User: How can a binder grip a greasy helix while also satisfying the polar and charged residues around it? The target is a TonB family protein from Cytophagaceae, and the binder is an 86-residue helical minibinder.

Target: MKKLILLFVCTVWITLHASAQTAPYYGPSEGKVVPVAEYYEGGKDAFYKFISDHIVYPVNAKRNRIQGEVILTIDLTADGKATNAKVVKNIGGGCGEEALRVVKLMKFKASGFSTRQNVSVYYRL

Starting binder: DEEAIKAYKILYKLFADDEDTEEYIKLQFLTHISIRRLLEKIDDEFGLSGKEYKKLNKKLTKIQIIIKFIITIIFIIIVEIKKKNN

Model: In general, it needs to cover nonpolar surface and supply partners for any polar groups it buries. All structures and binding effects discussed here are computed predictions, not measurements. Each variant is compared with the parent sequence, the best design up to that point.

User: What does Y53S do in binder helix 3?

Model: The tyrosine rests against target T22, A23 and P24. With serine, predicted affinity falls. It makes no lasting target contact, probably because it is too short to cover that patch.

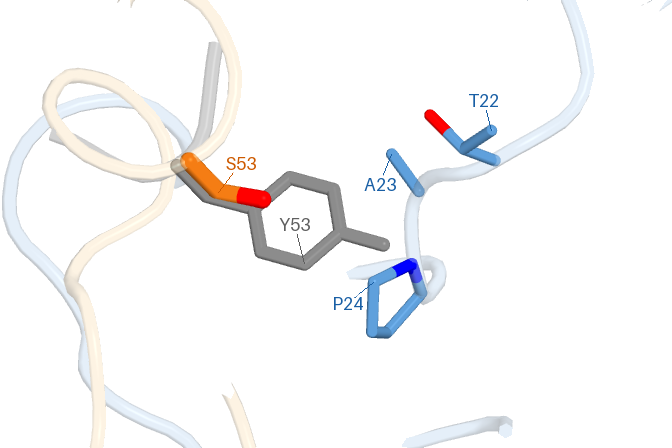
Y53S near target T22, A23 and P24, with the old side chain gray, the new one orange and target residues blue. In every panel, a dashed line is a polar contact in that particular model; some don't hold up in repeat predictions, and the text doesn't count them.

User: And G50Y, at the start of that helix?

Model: The glycine forms a backbone hydrogen bond with target I55. Predicted affinity falls sharply. Tyrosine contacts target A23 and S52, but the I55 bond disappears, as does the backbone bond from binder K51 to target D53. The bulky ring probably disrupts the close approach of the two main chains.

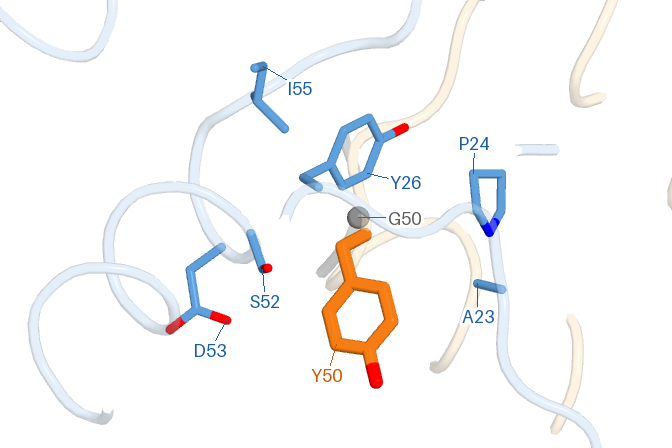
G50Y with target A23, S52, D53 and I55.

User: What about S49T, in the preceding loop?

Model: The serine lies against target H54. This variant is superior by the score and becomes the parent sequence. Threonine keeps that contact, reaches target V56 and hydrogen-bonds to the target D53 backbone, while binder G50 gains a backbone bond to target S52. The extra methyl may both add packing and orient the hydroxyl.

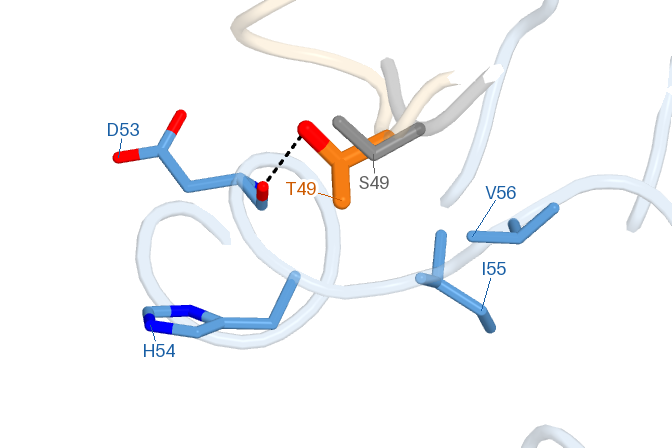
S49T beside target D53, H54 and V56.

User: How does K68T fare in helix 3?

Model: The lysine touches target F8 and T11 and hydrogen-bonds to T15 and the T11 backbone. Predicted affinity holds about level, so the parent sequence stays. Threonine retains only the F8 contact, suggesting that the lysine's bonds bring little net benefit.

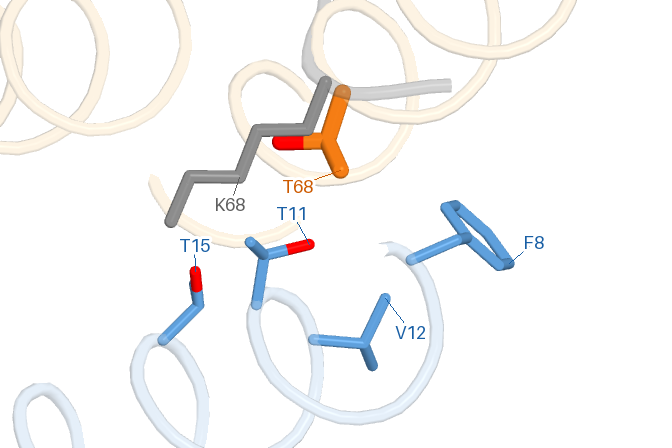
K68T facing target F8, T11 and T15.

User: What if Y53D and V79W are combined in helix 3?

Model: The tyrosine covers target T22, A23 and P24, while the valine grazes target M1 and L4. The pair is far inferior by the score. Tryptophan settles against M1, but aspartate only skims P24. Losing the tyrosine ring is a plausible cause, given Y53S, though neither mutation is tested alone.

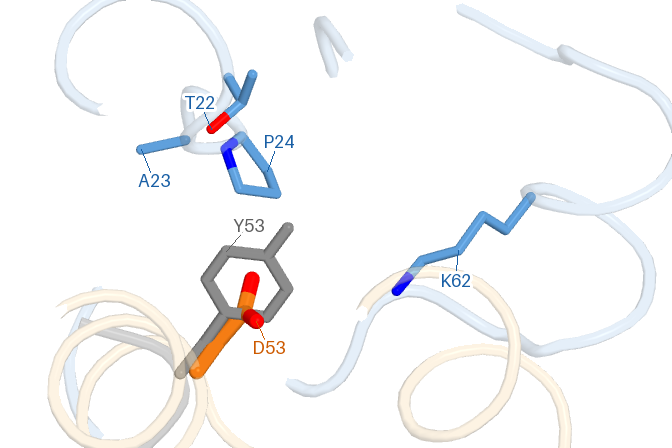
Y53D near target T22, A23 and P24.

User: And F15Y in helix 1 with K54R in helix 3?

Model: The phenylalanine contacts target K3, L6 and L7, and the lysine contacts target A23. Predicted affinity rises, and both mutations are carried forward. Tyrosine keeps the same neighbors. Arginine hydrogen-bonds to target S52 and forms a salt bridge with target D53, despite the nearby positive charge of target K49. Those new bonds may explain the gain, but F15Y could also contribute.

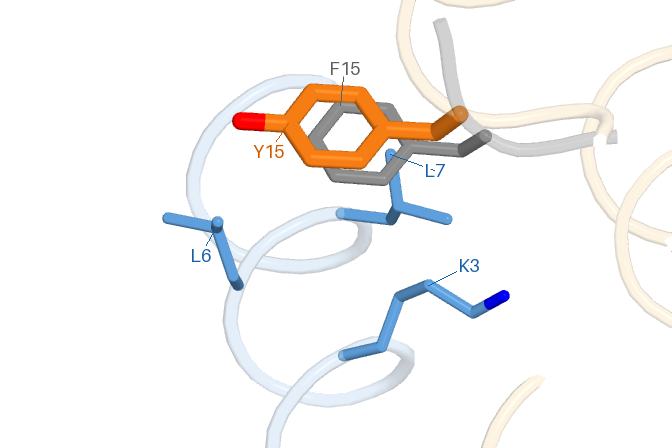
F15Y against target K3, L6 and L7.

User: What happens with D44G in helix 2 and Q64F in helix 3?

Model: The aspartate brushes target V59 and K62, and the glutamine touches and hydrogen-bonds to target T15. There is a large fall in predicted affinity. Glycine hardly reaches V59, phenylalanine finds no stable partner, and binder K51 loses its backbone bond to target D53. Glycine may loosen its helix, or the ring may fit poorly beside T15; the effects cannot be separated.

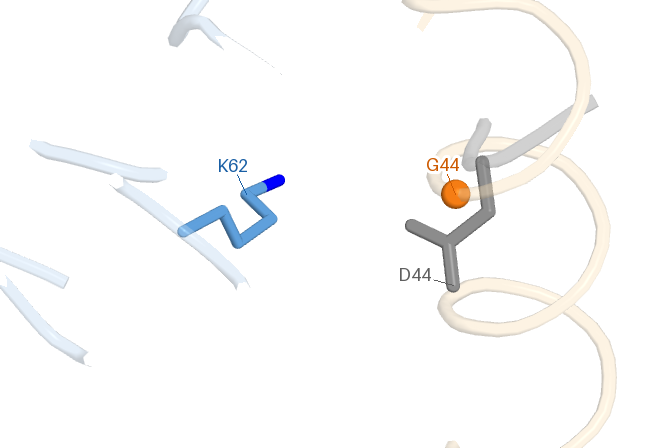
D44G near target K62.

User: What does I76V do, farther along helix 3?

Model: The isoleucine meets target M1 and L4. The variant is comparable by the score and is not adopted. Valine keeps only L4, so the M1 contact seems dispensable.

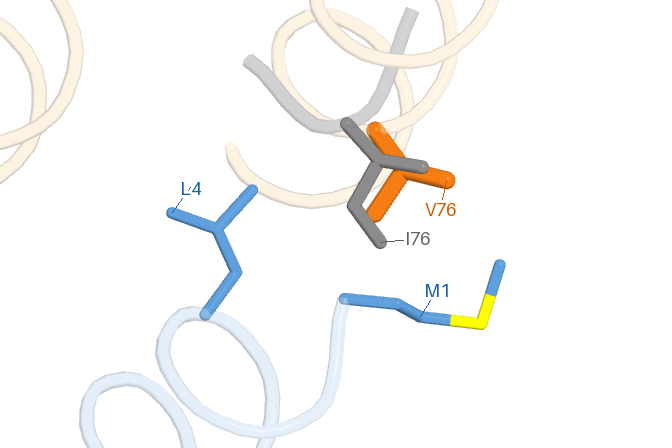
I76V beside target M1 and L4.

User: How about D17Y, in the loop after helix 1, with T61H in helix 3?

Model: The aspartate forms a salt bridge with target K3, and the threonine hydrogen-bonds to target S19. Predicted affinity falls steeply. Tyrosine only grazes K3, while histidine lies against target T15 and S19 without the hydrogen bond. Either lost polar pairing could be responsible.

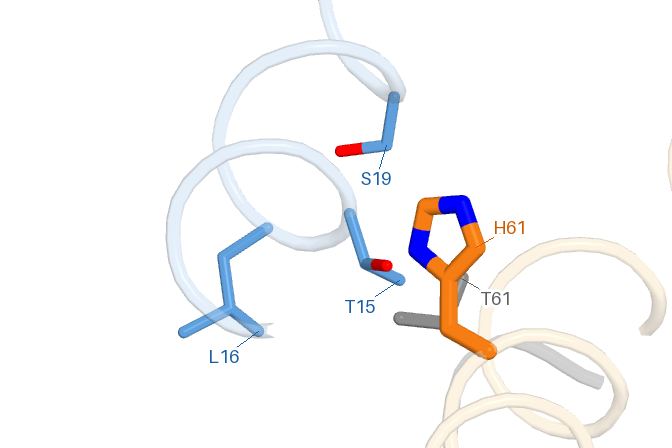
T61H with target T15, L16 and S19.

User: What comes of Q64S?

Model: The glutamine bonds to target T15 and rests against it. Predicted affinity is essentially unchanged, and glutamine stays. Serine scarcely reaches T15, while binder Y8 and K68 gain hydrogen bonds to target T11, which may compensate.

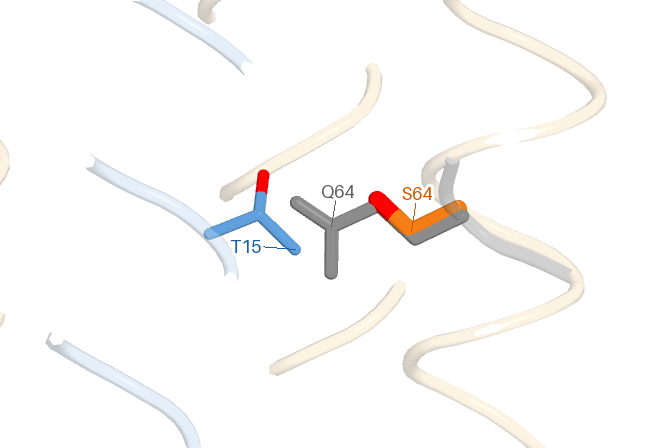
Q64S opposite target T15.

User: And N57Q in helix 3?

Model: The asparagine hydrogen-bonds to the side chain and backbone of target S19 and touches target T22. By the score it is roughly a tie, leaving the parent sequence in place. Glutamine keeps the backbone bond and adds one to T22, but binder R36 and Y53 lose contacts with T22. The gains and losses appear to cancel.

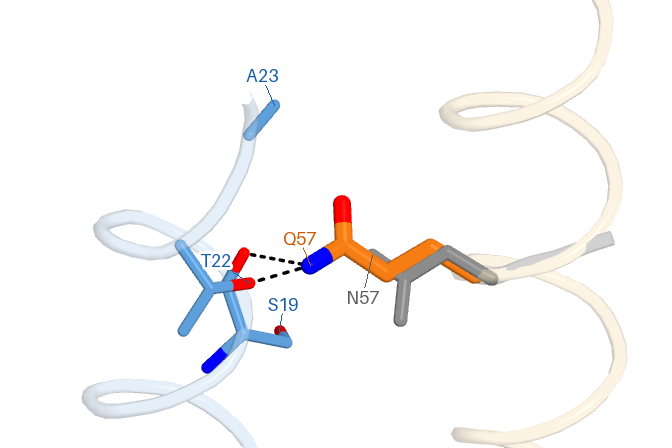
N57Q near target S19, T22 and A23.

User: What does Q64E change?

Model: The glutamine's partner is again target T15. Predicted affinity rises, making this the new parent sequence. Glutamate preserves the packing and hydrogen bond. Binder Q28 and K68 gain bonds to target T11, while binder R36 leaves target T22. The carboxylate might accept a stronger hydrogen bond or steady binder K68 one turn away, but its own contacts do not explain the gain.

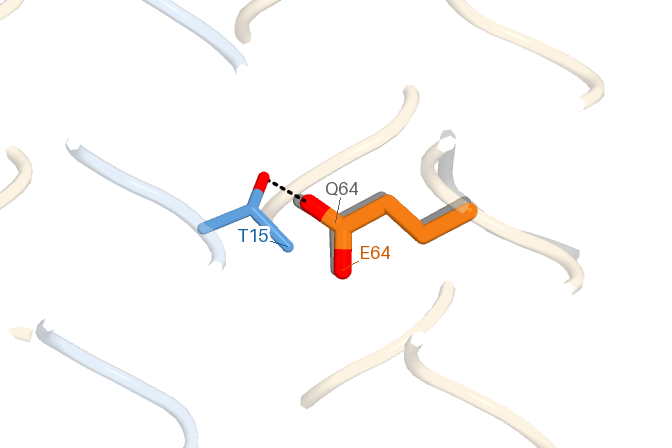
Q64E opposite target T15.

User: What about R54I?

Model: The arginine bonds to target S52 and D53, close to target K49. Isoleucine is markedly inferior by the score. It merely brushes target A23, and binder K51 loses its backbone bond to target D53. This position seems to need a long, positive side chain.

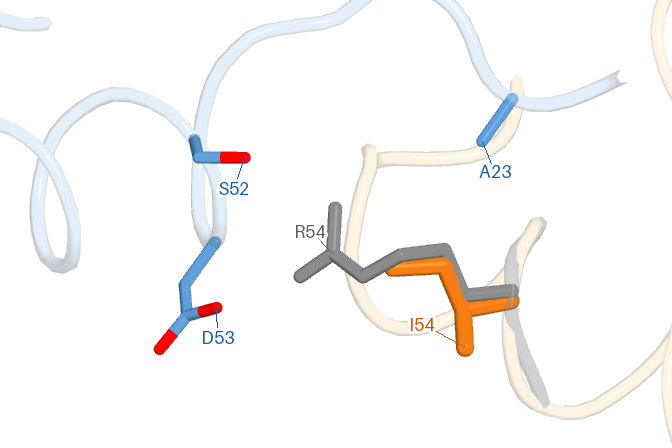
R54I with target A23, S52 and D53.

User: How does L39Q fare in helix 2?

Model: The leucine makes only glancing contact with target T22. Predicted affinity falls a long way. Glutamine touches T22 just as lightly, so the contacts offer no explanation. Leucine may support the binder's own hydrophobic core.

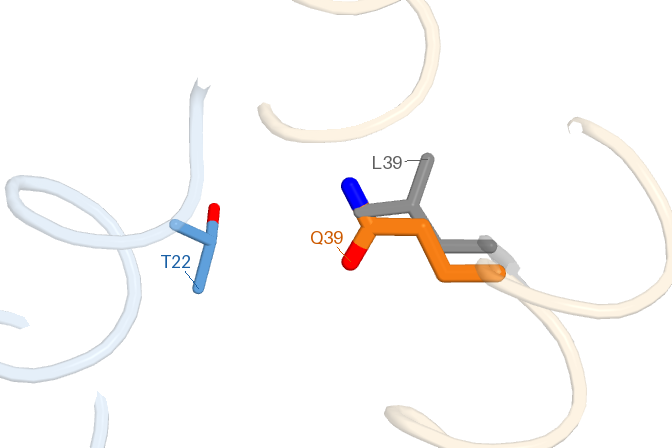
L39Q near target T22.

User: And Y53I?

Model: In the current parent sequence, the tyrosine covers target T22, A23 and P24 and also hydrogen-bonds to T22. The variant is far inferior by the score. Isoleucine only skims T22 and P24. Binder E40 loses its salt bridge to target K62, and binder K51 its backbone bond to target D53. Hydrophobicity alone apparently cannot replace the ring's shape and reach.

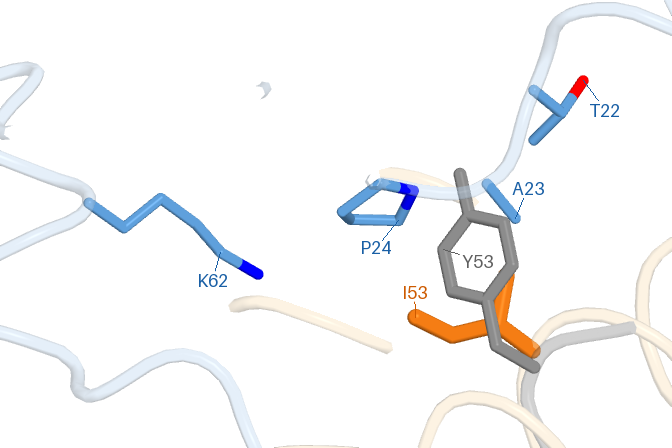
Y53I with target T22, A23, P24 and K62.

User: What does D1S do at the binder's N-terminus?

Model: The aspartate has no persistent target contact. Predicted affinity stays about the same, and the mutation is not kept. Serine just grazes target A18, so the position is probably too peripheral to matter much.

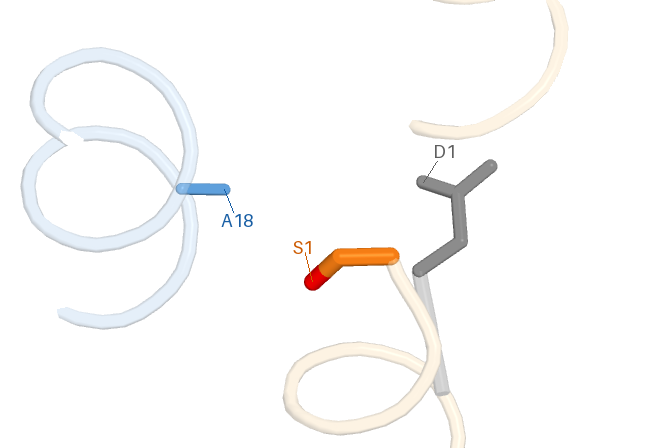
D1S near target A18.

User: Which sequence is best overall?

Model: The design carrying F15Y, S49T, K54R and Q64E is far superior to the start by the score, and its interface is predicted with confidence.

Best binder: DEEAIKAYKILYKLYADDEDTEEYIKLQFLTHISIRRLLEKIDDEFGLTGKEYRKLNKKLTKIEIIIKFIITIIFIIIVEIKKKNN

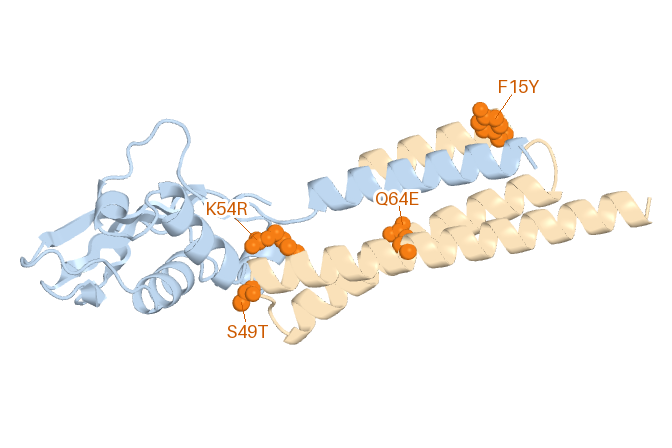
The whole complex, with the target pale blue, the binder pale orange and the side chains changed by F15Y, S49T, K54R and Q64E as orange spheres.

User: What does this target want from a binder?

Model: The predictions favor a nonpolar face edged with polar partners. Binder A7, Y8, L11, Y15, Y24, I25, I65 and F69 cover the target's greasy helix, while binder D17 and D18 pair with target K3, and binder E40 and D43 with target K62. Most of these positions go untested.

The clearest preferences lie around the start of binder helix 3: threonine at 49, glycine at 50 for close backbone pairing, tyrosine at 53 over target T22 to P24, and arginine at 54 for target S52 and D53. Farther along, the predictions favor hydrogen-bonding side chains at 57 and 61 facing target S19, and glutamate at 64 facing target T15. Binder positions 1, 57, 68 and 76 tolerate the replacements tried.

They disfavor bulk at binder position 50, loss of the ring at 53, isoleucine at 54 and glutamine in place of L39. D44G with Q64F, and D17Y with T61H, are also best avoided, though that evidence applies only to the pairs.